Scientist: A serine between an aspartate and a leucine marks this site on the acyl carrier protein of Actinomyces. The binder is an antibody Fv.

The target sequence is: MGHNAPAPTDDGAPGPSQPKERAVADTAEILSVITQIVAEEAALAPEAVTRDSRFAQDLDIDSLGLLTIATQVEERLDVTLDDSLIPTLPTVGALVDLVAAQRA

The starting design is: VH: EVTLKESGPALVKPTQTLTLTCTFSGFSSSTAGGAMGWIRQPPGKALEWLANIYRRDFKGYNPSLKNRLTISKDTSKNQVVLTMTNMDPVDTATYYCARERINRFDVWGQGTMVTVSS VL: DIQMTQSPSSLSASVGDRVTITCLASEDIKKFLAWYQQKPGKAPKLLIYAASSLESGVPSRFSGSGSGTDYTLTISSLQPEDFATYYCQQNNIPTVTFGGGTKVEIK

Co-folded model of the target and the binder:
Amino acid sequence: MGHNAPAPTDDGAPGPSQPKERAVADTAEILSVITQIVAEEAALAPEAVTRDSRFAQDLDIDSLGLLTIATQVEERLDVTLDDSLIPTLPTVGALVDLVAAQRA
Amino acid sequence: EVTLKESGPALVKPTQTLTLTCTFSGFSSSTAGGAMGWIRQPPGKALEWLANIYRRDFKGYNPSLKNRLTISKDTSKNQVVLTMTNMDPVDTATYYCARERINRFDVWGQGTMVTVSS
Amino acid sequence: DIQMTQSPSSLSASVGDRVTITCLASEDIKKFLAWYQQKPGKAPKLLIYAASSLESGVPSRFSGSGSGTDYTLTISSLQPEDFATYYCQQNNIPTVTFGGGTKVEIK
């Protein structure tokens, strides 16, 4: 993964891949971090948490749990989340997508 | 499917302590950390929130009743217990337990009527 | 300590009417607002959460709107089974406040 940098320019810095590949890699990083955060809060193995996992129905997350997840996401991924959107997010994937959009 | 059932005395004398138990089932092994709450409703009157117990034993109480209420959770028994001290006839109500998820009560028990008679 | 003022306290309406119920919060509650329906002798049933999100299995004639301090429940075409009492609820972790209720009666 780290050796597949896009074609270099003269500045030679290891840069992100093409915009589309960078967006996919960035989203995969976000998914990995959010999955870890959610699994810790839900007391589940990370493998039990997927994009399709529903916060209420599958993960049994209460409002304090969701607040904890949001706070850790903000800290670990250096984003500011709109508080009014958080309770509307049905799945882990929706949270991943919200964060990805804010970092783009 | 999650189900909740309230149990406790139907009749309490003034000044006594009320103890109510909510027994829940249909939860996965991870549900032990989820939030549960108690809400009451006097006959013909509005819903009144009493207390919630959240993950990691974090608790919230109705500020006007805080010194009379204690909520606890025993996850090994799938139970949430509410105690309310110094009962008075104005506390006559139906008492509900409910599951709190994502800032709402999505599952409710059937309720149990408690009469406080002088 | 957040207060919820619900209005009207009661209303009479006919089948097919559009019904609007409002909740006013004493401070910004950031759309952490739910609506419940309660029929006599029954526990409340969740209709709307996050101000405007419809709970699964709830008919689409129910809708919620609002932001800040002002929130509205609308029933677009009242049905016979909709005659009930409606409550709004805010959750400002760790505390919860219900509105005073709105009784919707048949005219």
């Amino acid at each position: 993964m780290g050796h597949n940098a896009p074609a270099p320019t003269d500045d030679g810095a290891p840069g992100p891949s093409q915009p589309k590949e960078r967006a996919v890699a960035d989203t995969a990083e976000i998914l990995s971090v959010i999955t870890q955060i959610v699994a810790e809060e839900a007391a589940l193995a990370p493998e039990a948490v997927t994009r399709d996992s529903r916060f209420a129905q599958d993960l049994d997350i209460d409002s304090l749990g969701l607040l904890t997840i949001a706070t850790q996401v903000e800290e670990r991924l250096d984003v500011t989340l709109d508080d009014s959107l958080i309770p509307t997010l049905p799945t882990v994937g929706a949270l991943v997508d919200l964060v990805a959009a804010q970092r783009a | 499917e999650v189900t909740l059932k309230e149990s406790g005395p139907a009749l309490v004398k003034p000044t006594q302590t009320l103890t109510l138990t909510c027994t829940f089932s249909g939860f996965s092994s991870s549900t032990a950390g989820g939030a549960m709450g108690w809400i009451r409703q006097p006959p013909g009157k509005a819903l009144e929130w009493l207390a919630n117990i959240y993950r990691r034993d974090f608790k919230g109480y109705n500020p006007s009743l805080k010194n009379r209420l204690t909520i606890s959770k025993d996850t090994s028994k799938n139970q949430v217990v509410l105690t309310m001290t110094n009962m008075d006839p104005v506390d006559t109500a139906t008492y509900y337990c409910a599951r709190e998820r994502i800032n709402r009560f999505d599952v409710w028990g059937q309720g149990t009527m408690v009469t406080v008679s002088s | 300590d957040i207060q919820m003022t619900q209005s009207p306290s009661s209303l009479s309406a006919s089948v097919g009417d559009r019904v609007t119920i409002t909740c006013l919060a004493s401070e910004d509650i950031k759309k952490f607002l739910a609506w419940y329906q309660q029929k006599p002798g029954k526990a409340p049933k969740l209709l709307i959460y996050a101000a405007s999100s419809l709970e699964s299995g709830v008919p689409s004639r129910f809708s919620g709107s609002g932001s800040g301090t002002d929130y509205t429940l609308t029933i677009s075409s009242l049905q016979p089974e909709d005659f009930a009492t409606y409550y709004c609820q805010q959750n400002n972790i760790p505390t919860v406040t219900f509105g005073g209720g709105t009784k919707v009666e048949i005219k």

Colleague: That serine is Ser63. Target residues go unprefixed, while H: and L: mark the binder's heavy and light chains, each numbered sequentially. Every structure and every verdict on binding here comes from computation, not measurement. Each mutant is built on the template, the best design so far.

Scientist: Could H:Tyr54Leu cost the binder some of its grip?

Colleague: Yes, the predicted grip loosens greatly. The tyrosine, in CDR-H2, rests against Leu64. Leucine is hydrophobic too, but may lack the ring's reach and flat face. The mutant has no reliable modelled pose, so that is only an inference.

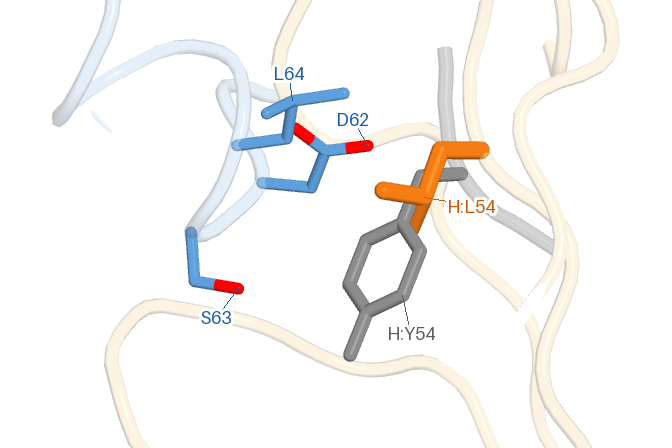
H:Tyr54Leu is laid onto the template's pose near Asp62, Ser63 and Leu64, with the old side chain gray, the new one orange and target residues blue. These views use one predicted model apiece and draw its polar contacts as dashes; only those that persist from model to model count as bonds in the text.

Scientist: Is the H:Ala35Asn mutant going to bind worse?

Colleague: Yes, far worse in the prediction. This CDR-H1 alanine lies against Asp62 and hydrogen-bonds to it through its backbone. With asparagine, the binder cannot be placed with confidence, perhaps because a larger side chain crowds that close approach.

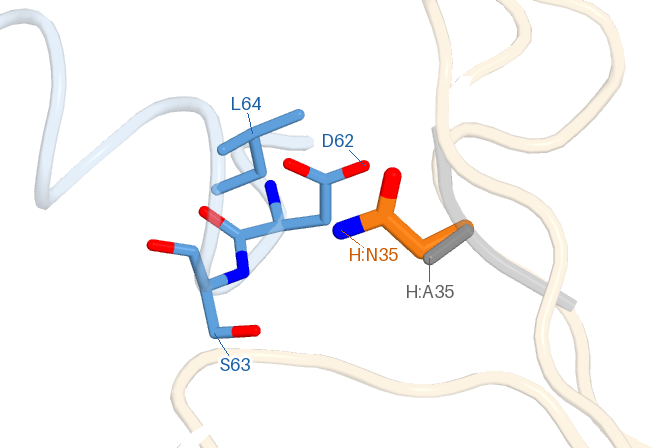
H:Ala35Asn is overlaid on the template's pose beside Asp62, Ser63 and Leu64.

Scientist: Is H:Thr31Arg + H:Asn103Phe expected to increase affinity?

Colleague: Yes, an increase is expected, and this becomes the template. In CDR-H1, threonine only grazes Asp60, whereas arginine forms a salt bridge with it. In CDR-H3, asparagine meets just Ser63, while phenylalanine also reaches Leu67 and Pro87 and adds a backbone hydrogen bond to Ser63. A ring plausibly suits that nonpolar patch, but this pair cannot tell us which replacement helps.

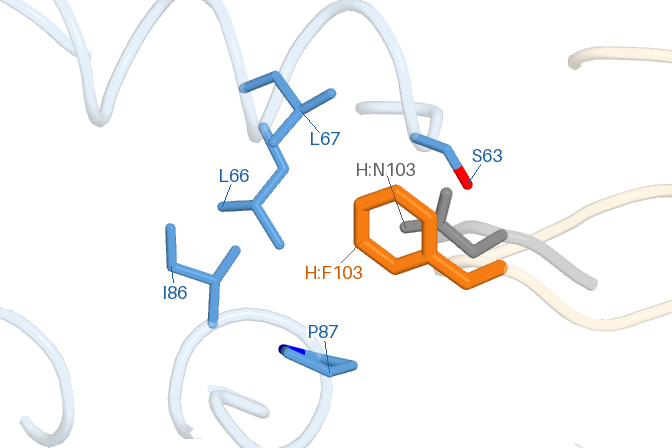
H:Asn103Phe is shown with Ser63, Leu66, Leu67, Ile86 and Pro87.

Scientist: Could H:Gly33Arg + H:Tyr54His weaken the hold?

Colleague: Yes, the computed hold weakens sharply, and no dependable pose emerges. The CDR-H1 glycine skims Asp60, and the tyrosine now covers both Asp62 and Leu64. Arginine may not fit, or the smaller, more polar histidine may cover too little.

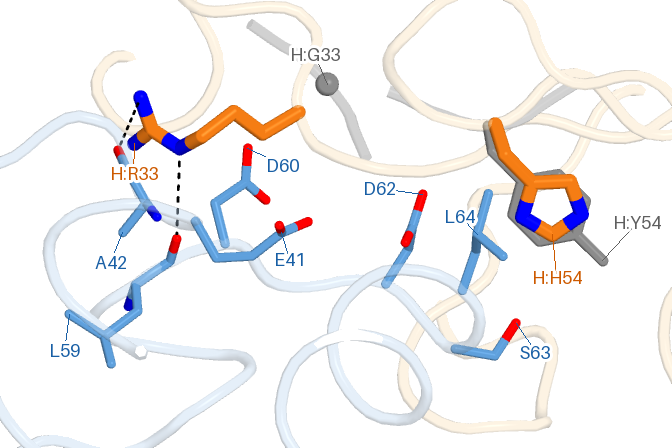
H:Gly33Arg + H:Tyr54His appears with target residues including Asp60, Asp62 and Leu64.

Scientist: Will H:Gly60Phe bind worse?

Colleague: No, it is predicted to bind better, and joins the template. This CDR-H2 glycine has no lasting contact. Phenylalanine brushes Leu64, and elsewhere H:Ile102 gains contact with Ala56. It may extend the hydrophobic cover around Leu64, though so light a touch hardly explains the gain.

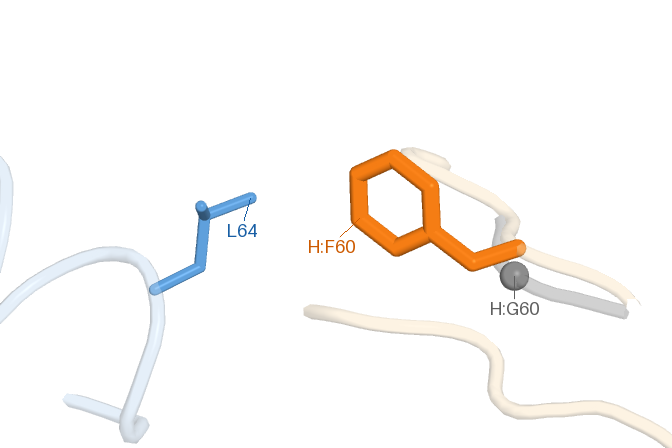
H:Gly60Phe is shown beside Leu64.

Scientist: Should we expect higher affinity from H:Arg56Gly + H:Arg101Gln?

Colleague: No, about the same is expected, so the template stays. Glycine gives up a CDR-H2 salt bridge with Glu41. In CDR-H3, glutamine still leans on Ala56 but loses arginine's hydrogen bond to its backbone. Those polar links seem dispensable here, possibly because water competes for them.

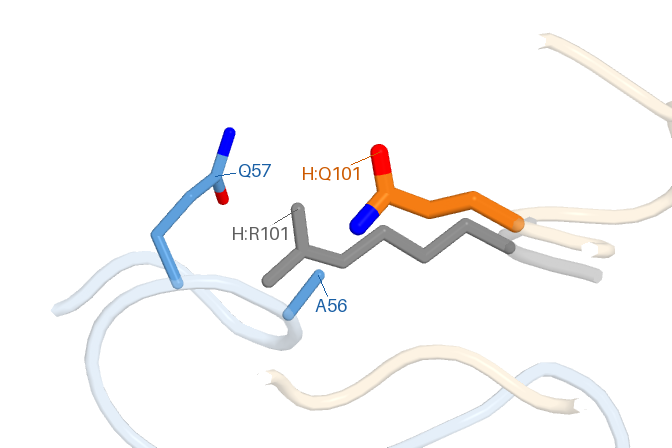
H:Arg101Gln is shown with Ala56 and Gln57.

Scientist: Could H:Tyr54Val loosen the grip?

Colleague: Yes, the modelled grip is far looser. No trustworthy pose remains, and a short, branched valine probably cannot span Asp62 and Leu64 as tyrosine does. Together with the leucine mutant, this suggests that hydrophobicity alone is not enough here.

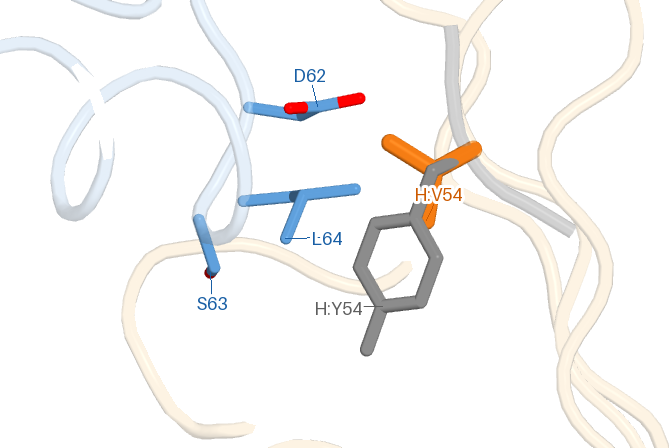
H:Tyr54Val is laid onto the template's pose near Asp62, Ser63 and Leu64.

Scientist: Is H:Phe103Leu going to bind less well?

Colleague: Yes, predicted binding is worse. Leucine keeps the backbone hydrogen bond and the packing at Ser63, but loses Leu67 and Pro87. This single replacement isolates the position, and suggests that the ring's value lies in reaching across that patch.

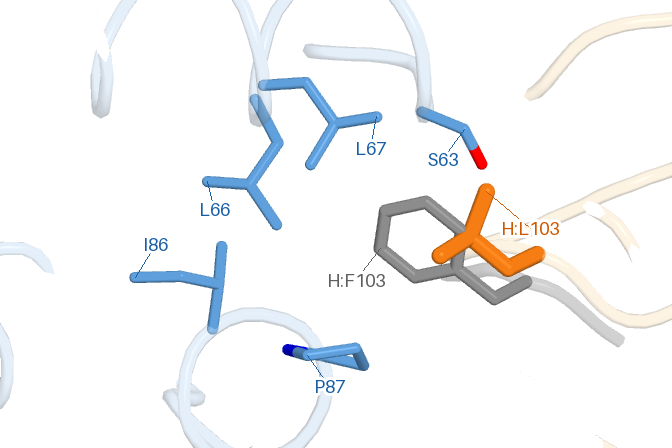
H:Phe103Leu appears with Ser63, Leu66, Leu67, Ile86 and Pro87.

Scientist: Is H:Glu100His + H:Phe103Asp expected to raise affinity?

Colleague: No, a large decrease is expected, with no convincing pose. In the template, the CDR-H3 glutamate hydrogen-bonds to Ser63. Histidine may break that bond, while aspartate would put a charge against nonpolar Leu67 and Pro87. Either could be responsible.

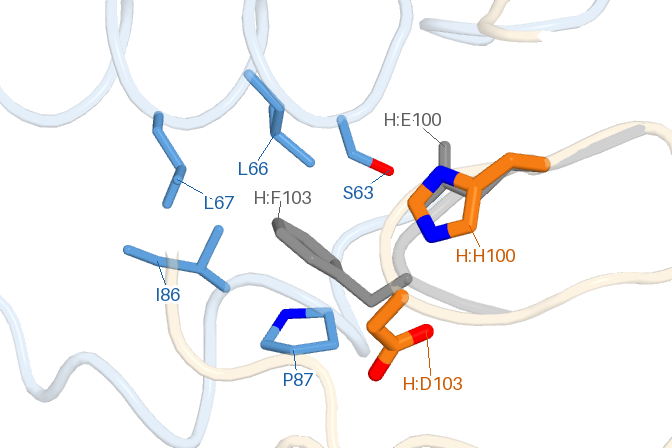
H:Glu100His + H:Phe103Asp is overlaid on the template's pose near Ser63, Leu67 and Pro87.

Scientist: Could H:Phe103Tyr + L:Tyr49Arg cost some grip?

Colleague: Yes, a great deal, according to the prediction. H:Tyr103 still meets Ser63 and Pro87 but loses Leu67, and neighbouring H:Ile102 loses its backbone hydrogen bond to Ser63. In the light-chain framework, tyrosine's faint touch on Pro87 disappears with arginine. The added hydroxyl on H:Tyr103 may sit badly in the patch, but the two effects cannot be separated.

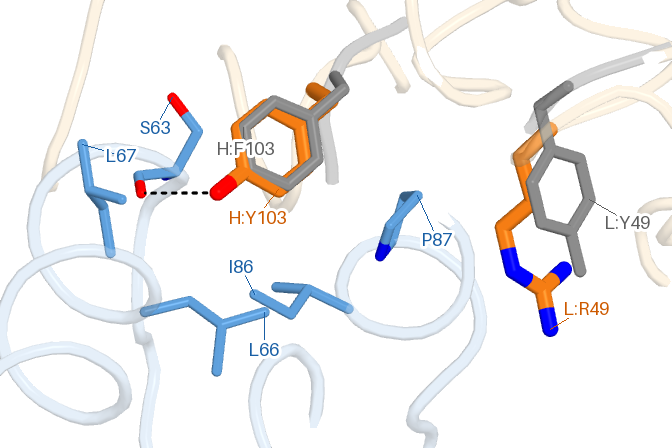
H:Phe103Tyr + L:Tyr49Arg is shown with Ser63, Leu67 and Pro87.

Scientist: Is the H:Arg31Asn mutant going to bind worse?

Colleague: No, better binding is predicted, and it becomes the template. By now the arginine hydrogen-bonds to the backbones of Ala42 and Leu59, whereas asparagine makes no persistent contact. The contacts don't explain this improvement.

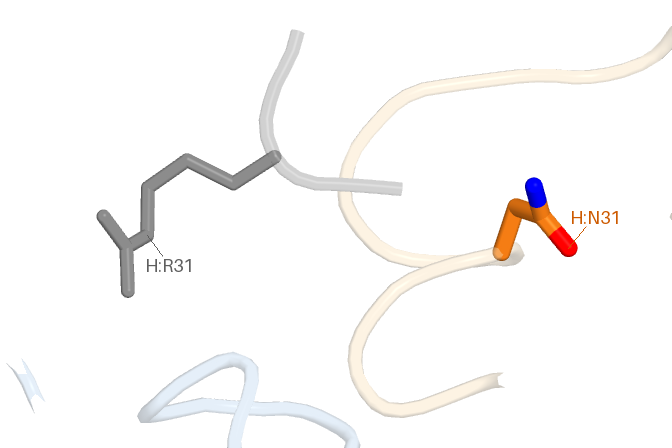
H:Arg31Asn is shown with the old binder laid onto the new pose and no target residue near enough to draw.

Scientist: Is H:Arg55Asn + H:Phe103Gln expected to increase affinity?

Colleague: No, a steep decrease is expected. In CDR-H2, asparagine keeps the hydrogen bonds to Asp60 and Asp62 but loses arginine's salt bridge and packing with Asp60. Glutamine only grazes Ser63, Leu67 and Pro87, where phenylalanine sits against all three and now Ile86 too. Lost charge pairing and lost nonpolar contact may both contribute.

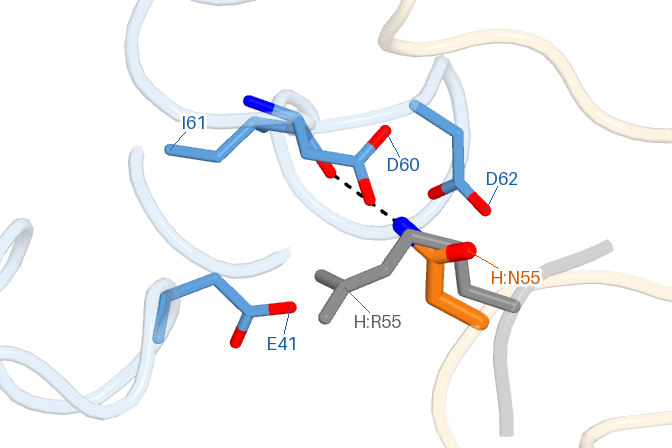
H:Arg55Asn appears with Glu41, Asp60, Ile61 and Asp62.

Scientist: Could H:Ser29Thr + H:Arg55Tyr weaken the hold?

Colleague: Yes, the predicted hold is far weaker. In CDR-H1, threonine hydrogen-bonds to Asp60, where serine has no stable contact. Tyrosine gives up the Asp60 salt bridge and meets Glu41, Asp62 and Gly65, and the pose shifts. The new contacts apparently fail to make up for what is disturbed.

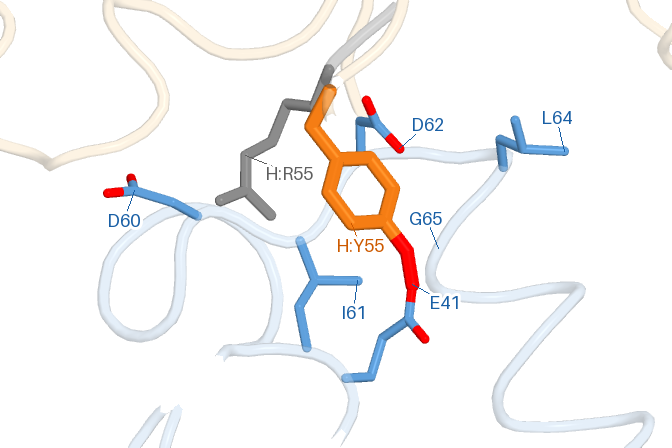
H:Arg55Tyr is shown with target residues including Glu41, Asp60, Asp62 and Gly65.

Scientist: Will H:Arg101Leu bind worse?

Colleague: Yes, worse as modelled. Both side chains rest on Ala56, while H:Phe103 loses Ile86 and H:Ile102 gains Leu66. That exchange gives no clear explanation. Since glutamine is tolerated in the earlier pair, polarity may matter more here than charge.

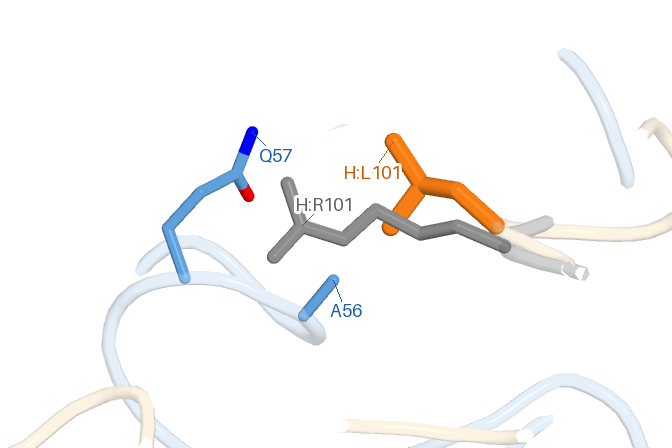
H:Arg101Leu appears beside Ala56 and Gln57.

Scientist: Is L:Lys30Asp + L:Ile93Ser expected to raise affinity?

Colleague: No, a large drop is expected. In CDR-L1, lysine's salt bridge with Asp83 gives way to two negative charges close together. In CDR-L3, serine loses isoleucine's contacts with Ser63, Leu64 and Leu67. Repulsion and lost hydrophobic cover are both plausible causes.

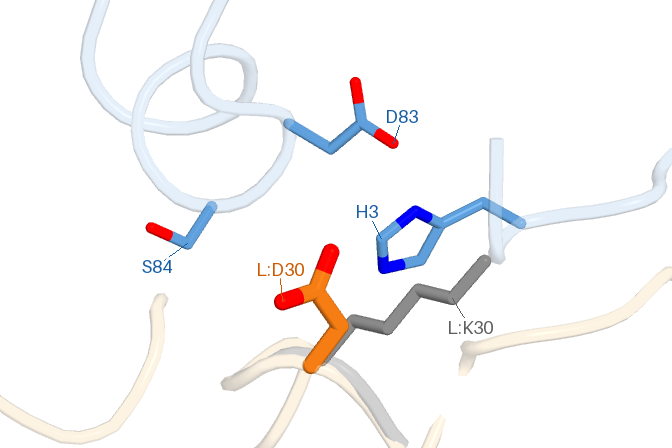
L:Lys30Asp is shown near the target's His3, Asp83 and Ser84, with the old binder laid onto the new pose.

Scientist: Which design ranks highest overall?

Colleague: The one carrying H:Thr31Asn + H:Gly60Phe + H:Asn103Phe. It is predicted to bind far better than the start, with a confidently modelled interface.

Its sequence is: VH: EVTLKESGPALVKPTQTLTLTCTFSGFSSSNAGGAMGWIRQPPGKALEWLANIYRRDFKFYNPSLKNRLTISKDTSKNQVVLTMTNMDPVDTATYYCARERIFRFDVWGQGTMVTVSS VL: DIQMTQSPSSLSASVGDRVTITCLASEDIKKFLAWYQQKPGKAPKLLIYAASSLESGVPSRFSGSGSGTDYTLTISSLQPEDFATYYCQQNNIPTVTFGGGTKVEIK

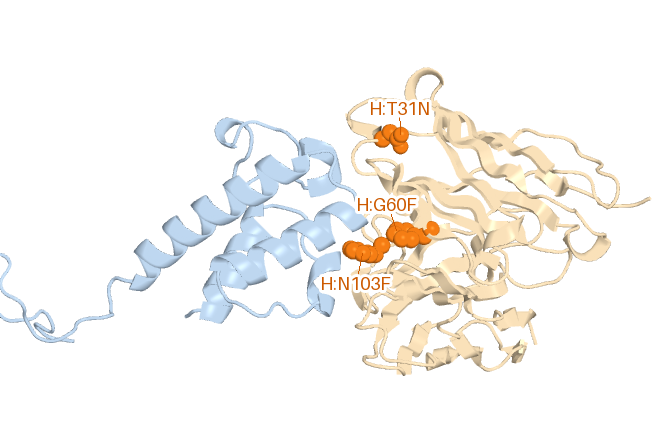
The final complex shows the target in pale blue, the binder in pale orange and the side chains that differ from the start as orange spheres.

Scientist: So what does this target want from a binder?

Colleague: The predictions favor hydrogen bonds to Ser63 surrounded by nonpolar cover. H:Glu100 and the backbones of H:Ile102 and H:Phe103 supply the bonds. The clearest preferences are for two rings, H:Phe103 against Leu67, Ile86 and Pro87, and H:Tyr54 across Asp62 and Leu64. H:Phe60 is favored at the edge, as are a small H:Ala35, a polar residue at H:101, and asparagine over arginine at H:31.

On the evidence of paired replacements only, they also favor hydrophobic L:Ile93 and positive charges facing particular acids: H:Arg55 at Asp60 and L:Lys30 at Asp83. They argue against trading either key ring for an aliphatic or polar side chain, placing an acid beside Asp83, or assuming that every arginine helps against an acidic target.